# Side-chain changes in a nanobody designed against KhpA

The target is KhpA, an RNA-binding protein from Bdellovibrio. The site spans several strands, their neighboring loops and an adjoining helical surface.

Target sequence: MNDMESYKGFKEENRIKGDDINADEYREEIRQLIEKVVRFLVDQPETVTVTTYVGPKTTVYRVNCAKDNLGQVIGAQGKTIMGLRAVVHAMTARNGIRSIVEIPV

Starting nanobody: QVQLQESGGGLVQPGGSLRLSCAASGFIDDDSSLSWVRQAPGEGREWVSSILVRDGSTYYADSVKGRFTIARDNVKNTLYLLMDSLKSDDTAVYYCARQSISGDGRESWGQGTQVTVSS

Backbone model:
């Protein structure tokens, strides 16, 4: 069994049923995961919040933290935020959800 | 890179309305989030609203939801914030910003426009 066939099998068992309640529960799990990851990246983890905004086609995870910790979320050359975005996108895509991670501007 | 310039701020009475504009020079790609952010005197910056370029989805802070409307004119390359039912705690310098949401977190900022709500 190759990885694509195994992935399709696990996708059926892991897929969120319905658009409203089950998808919202999954979105909340992802929100909490992002929040925890970001808290490990910054000097003042108690300032970290992540808020979910559900749009017609896209779910936005808005990360907020103390301004002087933002460089820790972004990382050298933006590599940390690029990595976080890639993982979140991959996870939510497995469950049929388009997502983005937005940081403070 | 993109350059941003806000306009449309001013003095208004509580309950009043204003429309802010943010003119963009330069290309704004589909992987952009365009935002309004405000800063009251002595406070940190507070996110107000965003619009996603790719699909036009809009998002609002709870403090402005139902009173403010973000909109974009692709032809004029201009972002708007329509503010209704203004309150004194909406007094702030308002900035527009652009963030690349698929890249390294690069952002562009305008210089801000002052909104003052007082009787």
């Amino acid at each position: 069994m190759n990885d694509m066939e195994s992935y399709k099998g696990f996708k059926e068992e892991n897929r969120i049923k319905g658009d409203d309640i089950n998808a919202d529960e999954y979105r909340e799990e992802i929100r909490q995961l992002i929040e925890k990851v970001v808290r490990f990246l910054v000097d003042q983890p108690e300032t970290v919040t992540v808020t979910t905004y559900v749009g017609p086609k896209t779910t936005v995870y808005r990360v907020n933290c103390a301004k002087d910790n933002l460089g820790q979320v972004i990382g050298a050359q933006g590599k940390t935020i690029m990595g976080l975005r890639a993982v979140v996108h991959a996870m939510t895509a497995r469950n049929g959800i388009r997502s983005i991670v937005e940081i403070p501007v | 890179q993109v350059q941003l310039q806000e306009s449309g701020g001013g003095l208004v009475q509580p309950g009043g309305s204003l429309r802010l504009s943010c003119a963009a020079s330069g290309f704004i790609d589909d992987d952009s989030s365009l935002s309004w952010v405000r800063q009251a005197p002595g406070e940190g910056r507070e996110w107000v609203s965003s619009i996603l370029v790719r699909d036009g989805s809009t998002y609002y802070a709870d403090s402005v939801k139902g009173r403010f409307t973000i909109a974009r004119d692709n032809v004029k390359n201009t972002l708007y914030l329509l503010m209704d039912s203004l309150k004194s705690d909406d007094t702030a310098v308002y900035y527009c910003a652009r963030q690349s949401i698929s890249g390294d977190g690069r952002e562009s900022w305008g210089q801000g426009t002052q909104v003052t709500v007082s009787s």

All structures and binding effects here were computed, not measured, and may be mistaken. Numbering runs sequentially along each chain, without an antibody scheme.

In the starting model, the binder's CDR2 lay along the target's 53–60 stretch, while S33 in CDR1 hydrogen-bonded to target E102. CDR3 gathered around the target's helical R85 and reached its C-terminal residues. From the framework, W47 rested against target Y53 and R62, and W109 against target V105. Each round changed the working design, meaning the best one so far.

## Round 1

CDR3 received I to Y at position 101 and S to T at position 102. I101 had contacted target I100 and hydrogen-bonded through its backbone to target R85, which S102 only grazed.

All told, the variant was predicted to bind more strongly, and it became the working design. Y101 lay against both R85 and I100, while T102 made no lasting contact. The ring's broader surface may explain the gain, though neither change was tested alone.

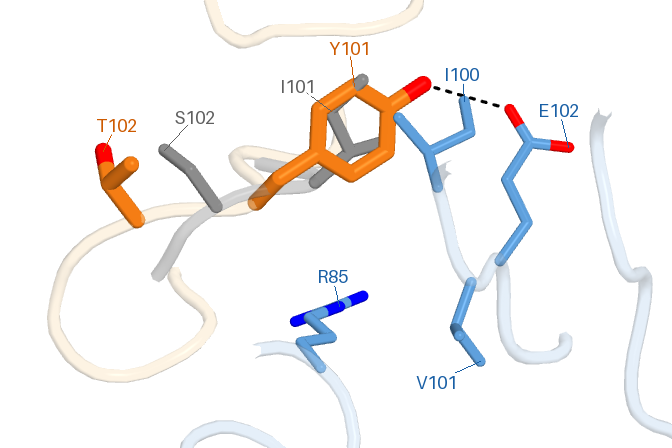
I to Y at 101 and S to T at 102, with old side chains gray, new ones orange, and target R85, I100, V101 and E102 blue. Here and below, any dashes link polar atoms that lie close in one sampled model; the text goes by what most predictions agree on, which may be fewer bonds.

## Round 2

Next came S to H at position 33 and D to S at position 104. S33 had hydrogen-bonded to target E102, and D104 had skimmed target Q77, G78 and M82.

With these changes, the binder was predicted to hold the target far less firmly. No reliable pose emerged. Histidine may be too bulky for the serine's place, but the two changes cannot be separated.

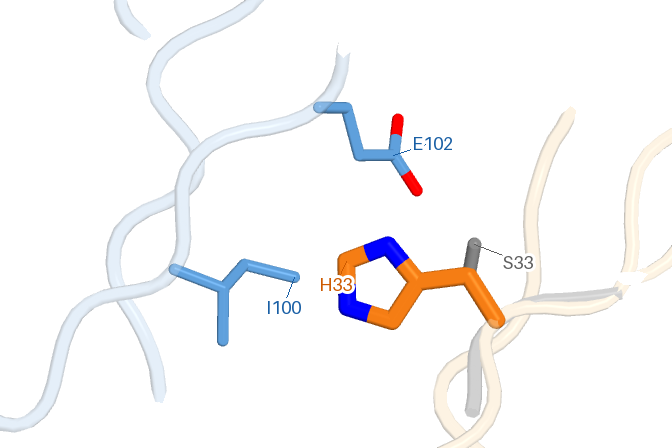
S to H at 33, overlaid on the earlier pose beside target I100 and E102.

## Round 3

This round combined R to F at position 54 with Q to F at position 99. R54 had sat near the like-charged target R98, while Q99 hydrogen-bonded to target R85 and the I103 backbone.

The predicted effect on binding was a large reduction, and the binder could not be placed with confidence. Phenylalanine cannot reproduce glutamine's hydrogen bonds, which may have outweighed any relief of charge repulsion.

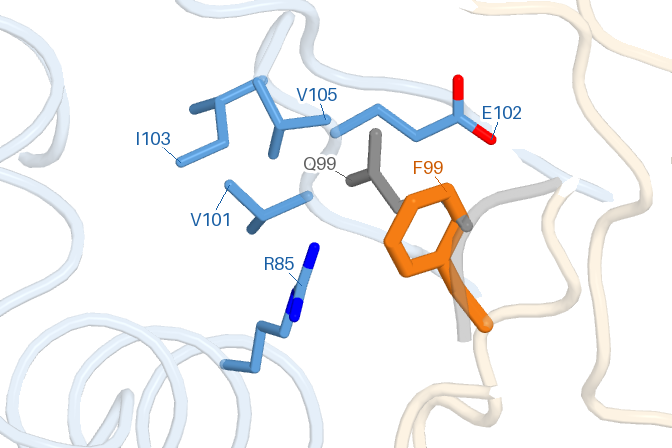
Q to F at 99, with target R85, E102, I103 and V105.

## Round 4

S to D at position 33 was paired with S to V at position 57. S33 had bonded to target E102, whereas S57 only brushed target P56 and K57.

The computed verdict was strongly unfavorable. There was no dependable structure to inspect, but an aspartate facing the negative E102 is a plausible liability. The valine may also have contributed.

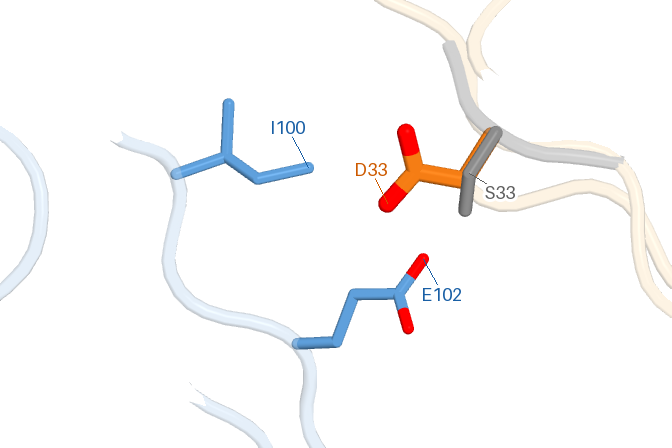
S to D at 33, superimposed on the earlier pose near target I100 and E102.

## Round 5

R to I at position 54 accompanied Q to F at position 99. These replaced the arginine near target R98 and the glutamine linking target R85 and I103.

Overall, this variant was expected to bind far more weakly, and its placement was uncertain. The phenylalanine shared with round 3 is the natural suspect, although both variants also lost binder R54.

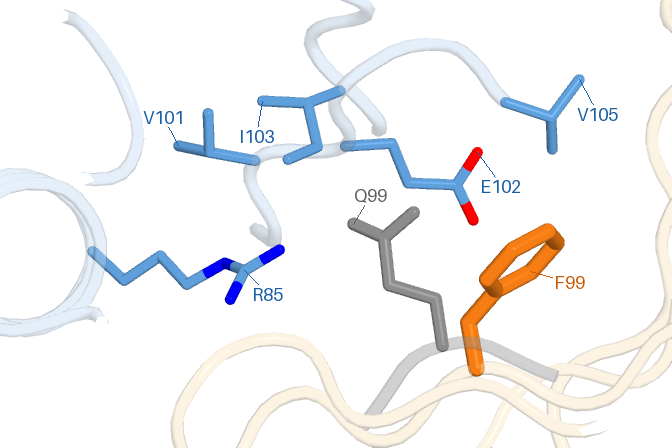
Q to F at 99, amid target R85, V101, E102 and I103.

## Round 6

CDR2 took L to A at position 52 and Y to Q at position 59. L52 had rested on target T58 and I100. Y59 had covered target Y53, G55 and V60 and hydrogen-bonded to the T58 backbone.

The modelled binder held on much less firmly, with no convincing pose. Both changes remove nonpolar surface, so lost packing against the target's strands is a reasonable explanation.

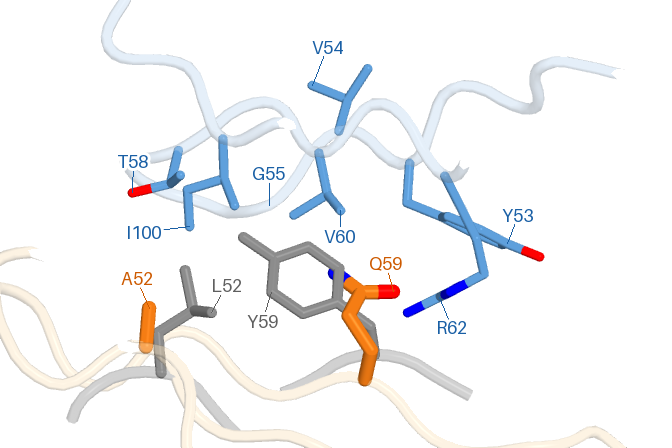
Y to Q at 59 and L to A at 52, with target Y53, G55, T58, V60 and I100.

## Round 7

The changes were S to T at position 33 and S to R at position 50. These serines had hydrogen-bonded to target E102 and R62, respectively.

Predicted engagement fell sharply, leaving no trustworthy geometry. The new arginine could repel R62, and threonine, though it keeps a hydroxyl, adds a methyl that may not fit.

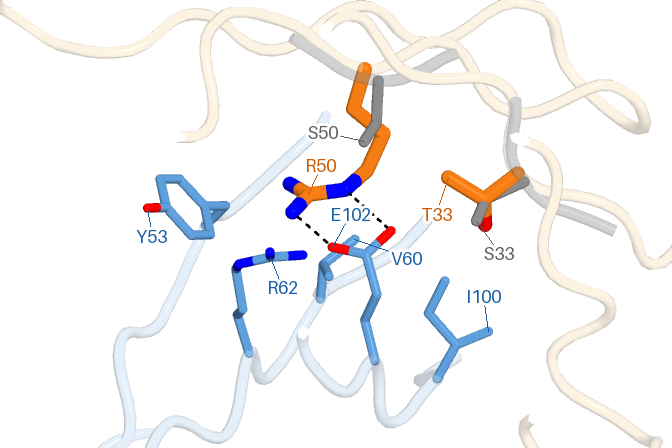
S to R at 50 and S to T at 33, with target Y53, R62 and E102.

## Round 8

A single change, S to D at position 57, replaced a serine in glancing contact with target P56 and K57.

The prediction was strongly favorable, and the change was carried forward. D57 nestled against target G55, P56 and K57 and hydrogen-bonded to the backbone of K57 and T58. Binder D55 gained a backbone hydrogen bond to target K57, while binder S100 lost its own to target R85. A carboxylate accepts hydrogen bonds well from backbone amides, so it probably anchored this loop, perhaps helped by the lysine's charge.

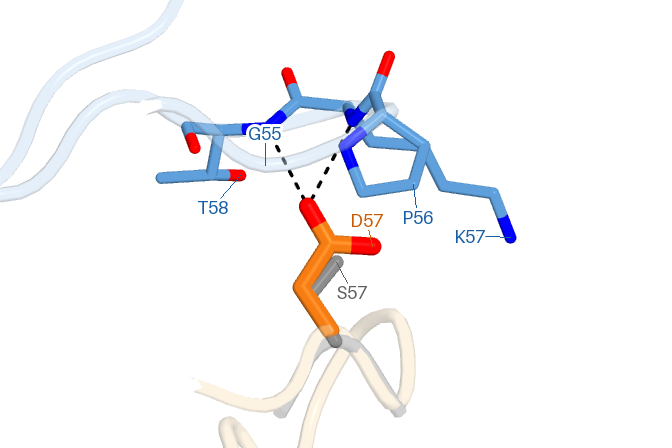
S to D at 57, beside target G55, P56, K57 and T58.

## Round 9

Y to L at position 59 came with Q to V at position 99. Y59 had engaged target Y53, G55, T58 and V60, and Q99 had bridged target R85 and I103.

On balance, the variant was predicted to bind much more weakly. L59 retained only Y53 and V60, and V99 touched target V105. Both positions lost their hydrogen bonds, and a new salt bridge from binder D55 to target R98 apparently could not compensate.

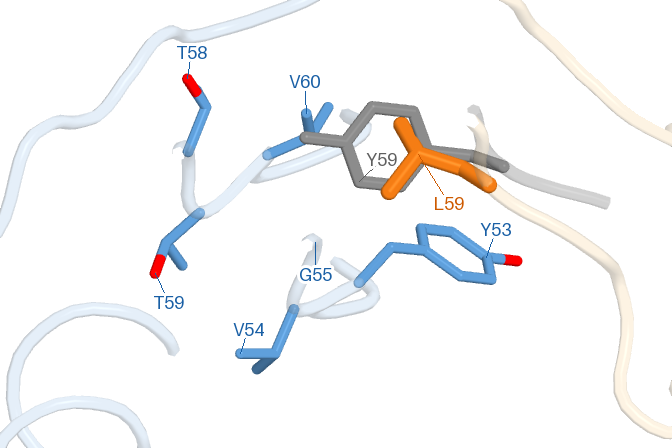
Y to L at 59, with target Y53, G55, T58 and V60.

## Round 10

CDR3 received S to R at position 100 and E to V at position 107. S100 had scarcely reached target R85, and E107 had leaned on target V105.

With this pair, the binder was predicted to hold the target more firmly, and both were kept. V107 still contacted V105. The backbones of binder R100, Y101 and G103 now hydrogen-bonded to R85, and Y101 also bonded to target R98. Valine may better suit its nonpolar neighbor, and the loop may have been better seated, but neither change can claim the gain alone.

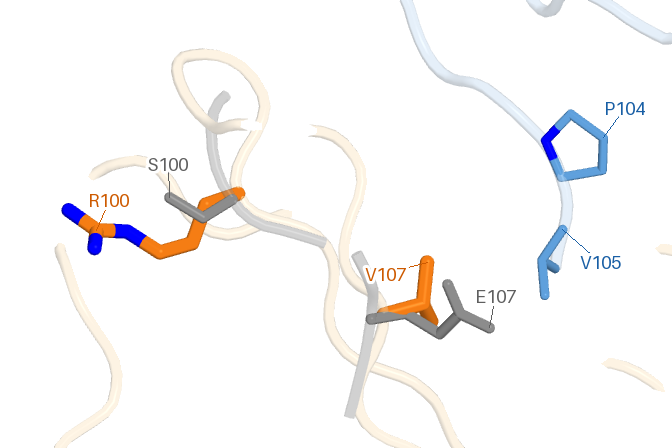
E to V at 107 and S to R at 100, with target P104 and V105.

## Round 11

R to E at position 100 reversed the charge of a residue whose backbone had bonded to target R85.

Computed binding was reduced relative to the working design. E100 made only marginal contact with R85. Since the lost bond came from the main chain, this side chain probably acts indirectly, perhaps through loop shape.

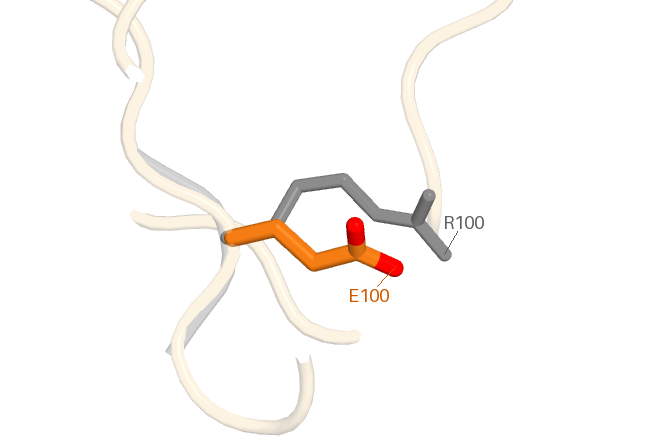
R to E at 100, with no target residue near enough to draw.

## Round 12

S to G at position 50 joined Y to P at position 101. S50 by now only grazed target R62 and E102. Y101 had contacted target I100 and hydrogen-bonded to target R98 and, through its backbone, R85.

The prediction was unfavorable. G50 had no stable contact, and P101 kept the R85 and I100 interactions but lost R98. That loss, or altered backbone flexibility at either position, could account for the decline.

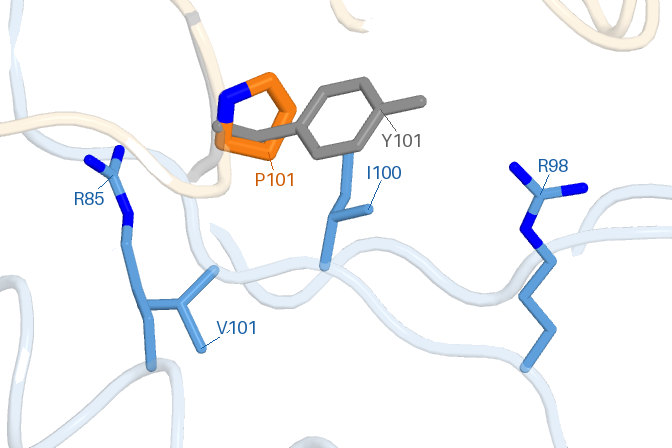
Y to P at 101, with target R85, R98, I100 and V101.

## Round 13

This round made D to Q at position 104 and G to I at position 105. D104 had rested on target M82, while G105 lightly touched target I74, I81, R85 and I103.

All told, predicted binding was about the same, so the working design stood. Binder I105 packed against I74 and I81, and binder Q99 against target V105. However, Q104 hardly touched the target, and binder Y101 and G103 lost their backbone bonds to R85. The gains and losses may have cancelled.

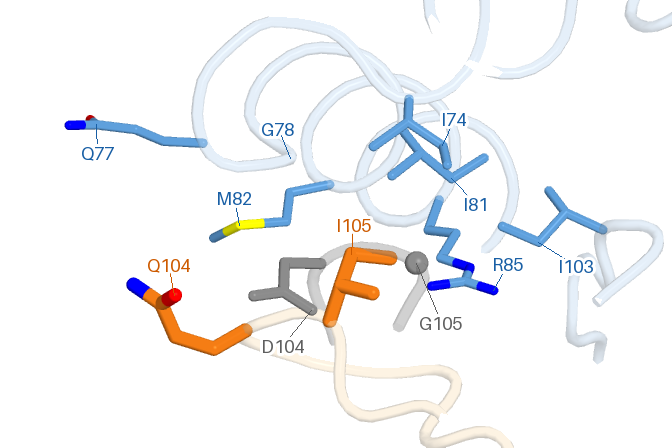
G to I at 105 and D to Q at 104, with target I74, I81, M82 and R85.

## Round 14

S to G at position 50 returned, with Y to F at position 59. S50 had skimmed target R62 and E102. Y59 had lain over target Y53, G55 and V60 and bonded to the T58 backbone.

The modelled binder held the target about as firmly, and the pair was not adopted. F59 lost the hydrogen bond but kept the packing and added target V54, while G50 made no persistent contact. This suggests that the ring matters more than its hydroxyl, and that proline was the likelier problem in round 12.

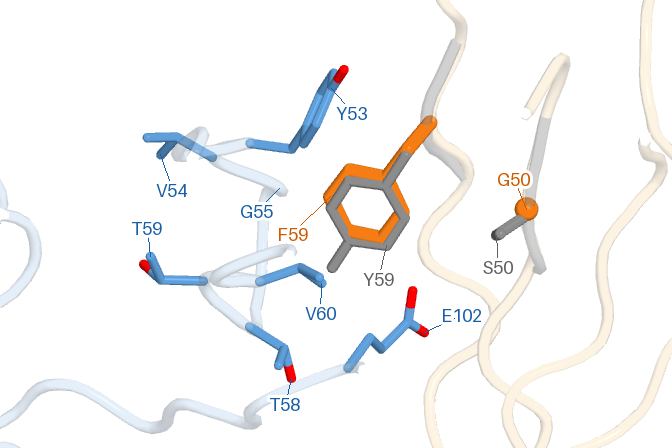
Y to F at 59 and S to G at 50, with target Y53, V54, G55, V60 and E102.

## Round 15

CDR2 took D to N at position 55 and D to S at position 57. Both aspartates had hydrogen-bonded to target K57 and T58, with D57 also packed along that loop.

Predicted engagement dropped steeply. N55 kept its K57 packing and T58 bond but lost the backbone bond to K57, and S57 barely reached the loop. Given round 8, losing D57 probably explains much of the drop.

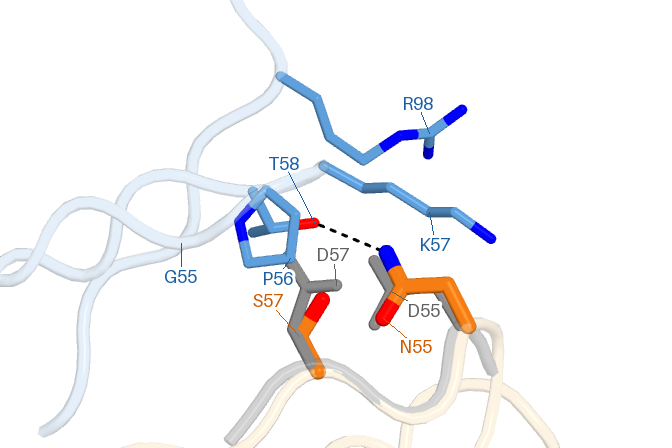
D to S at 57 and D to N at 55, with target P56, K57, T58 and R98.

## Round 16

D to V at position 57 was tried alone. The aspartate had contacted target G55, P56 and K57 and bonded to the K57 and T58 backbone.

The computed result was strongly unfavorable. V57 touched only G55. Binder Y59 also lost target G55 and T58, engaging target E102 instead. Valine's side chain cannot accept hydrogen bonds, which supports the idea of a polar anchor here.

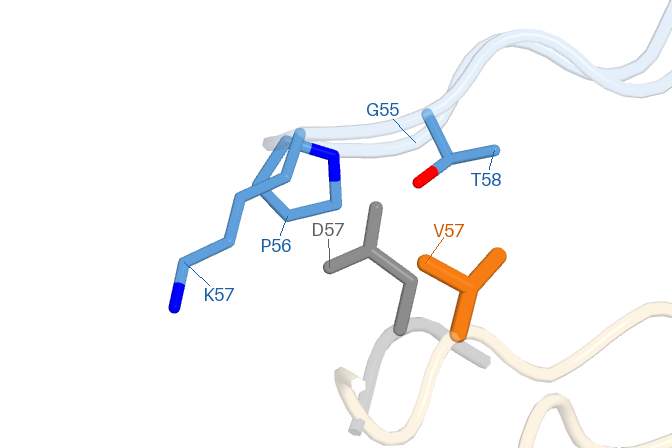
D to V at 57, beside target G55, P56, K57 and T58.

## Round 17

L to I at position 52 was combined with Q to E at position 99. L52 had contacted target T58 and I100. Q99 had bonded to target R85 and I103 while lying against target E102.

Taken together, the changes gave far weaker predicted binding and no credible pose. Glutamate lacks glutamine's hydrogen-bond donor and might repel E102, though isoleucine's different branching could also have hurt.

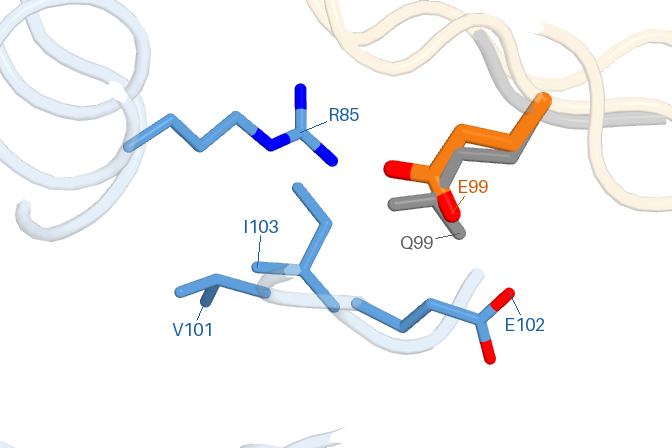
Q to E at 99, laid onto the earlier pose with target R85, E102 and I103.

## Round 18

G to D at position 105 replaced a glycine lying loosely beside target I74, I81, R85 and I103.

With this change, the binder was expected to hold the target less firmly. D105 formed a salt bridge with R85, but binder Y101 lost its backbone bond to that arginine. The bridge may not have repaid that loss and the cost of placing charge beside isoleucines.

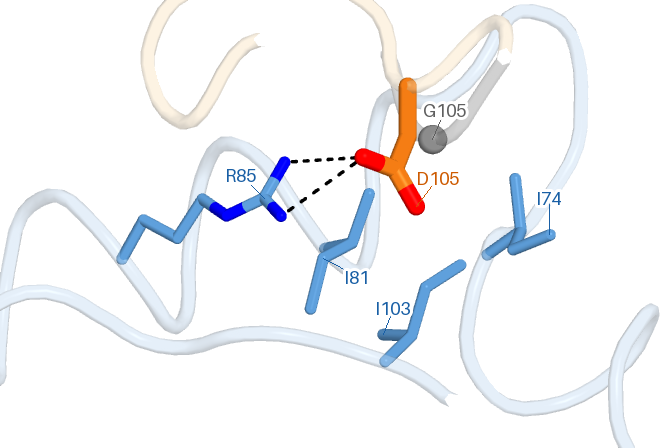
G to D at 105, among target I74, I81, R85 and I103.

## Round 19

Y to I at position 59 came with Y to E at position 101. Y59 had engaged target Y53, G55, T58 and V60, and Y101 had engaged target R85, R98 and I100.

Predicted binding was greatly reduced. E101 kept I100, salt-bridged to R85 and hydrogen-bonded to target H89 and the V101 backbone, but lost R98. I59 kept only Y53 and V60, while binder G103 and D104 lost target R85 and M82, respectively. As in round 9, removing the ring at 59 may have been costly, though it was never tested alone.

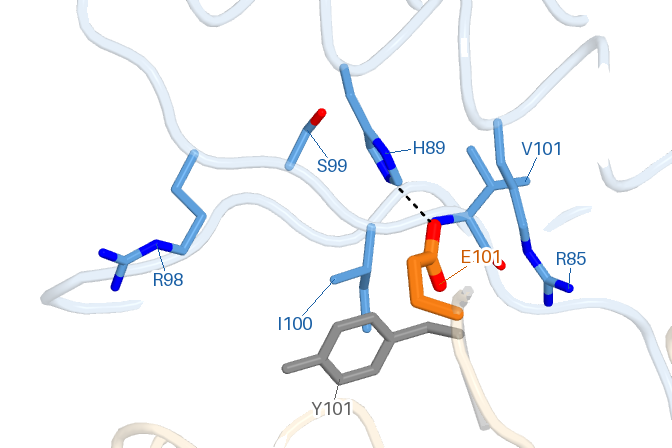
Y to E at 101, with target R85, H89, R98, I100 and V101.

## What the predictions favor

The best design was that of round 10, predicted to bind far better than the start. It carried S to D at position 57, S to R at 100, I to Y at 101, S to T at 102 and E to V at 107, and its interface was modelled with confidence.

Final nanobody: QVQLQESGGGLVQPGGSLRLSCAASGFIDDDSSLSWVRQAPGEGREWVSSILVRDGDTYYADSVKGRFTIARDNVKNTLYLLMDSLKSDDTAVYYCARQRYTGDGRVSWGQGTQVTVSS

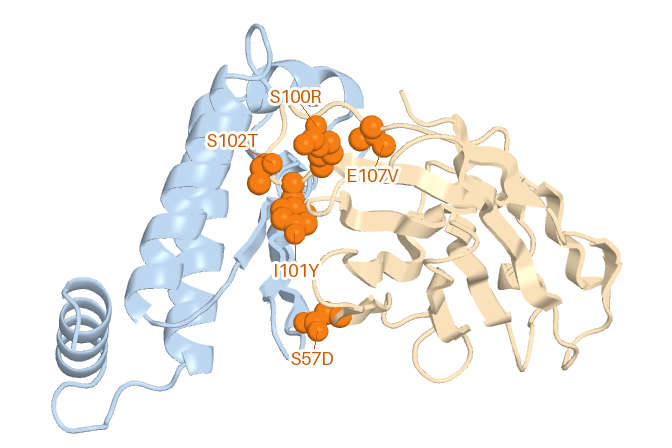
The whole final complex, with the target pale blue, the binder pale orange and side chains that differ from the start as orange spheres.

Against the target's 55–58 loop, the predictions favor aspartate at binder position 57 to accept backbone hydrogen bonds, the preference best supported by single changes. Over target Y53 and V60, they favor an aromatic ring at 59, either tyrosine or phenylalanine. Paired changes argue, less directly, for a small serine at 33 facing target E102, leucine at 52 for packing, and glutamine at 99 to bridge target R85 and I103.

In CDR3, they favor a backbone arranged around target R85, with arginine over glutamate at 100, tyrosine at 101 by target R98 and I100, and valine at 107 against target V105. The framework's W47 and W109 supplied packing but were never varied.

The predictions argue against larger residues at 33, aliphatic replacements at 57 or 59, and nonpolar or acidic residues at 99. They also discourage adding acids to CDR3 merely because target R85 is nearby: variants with one at 101 or 105 formed the salt bridge and were still predicted to bind more weakly.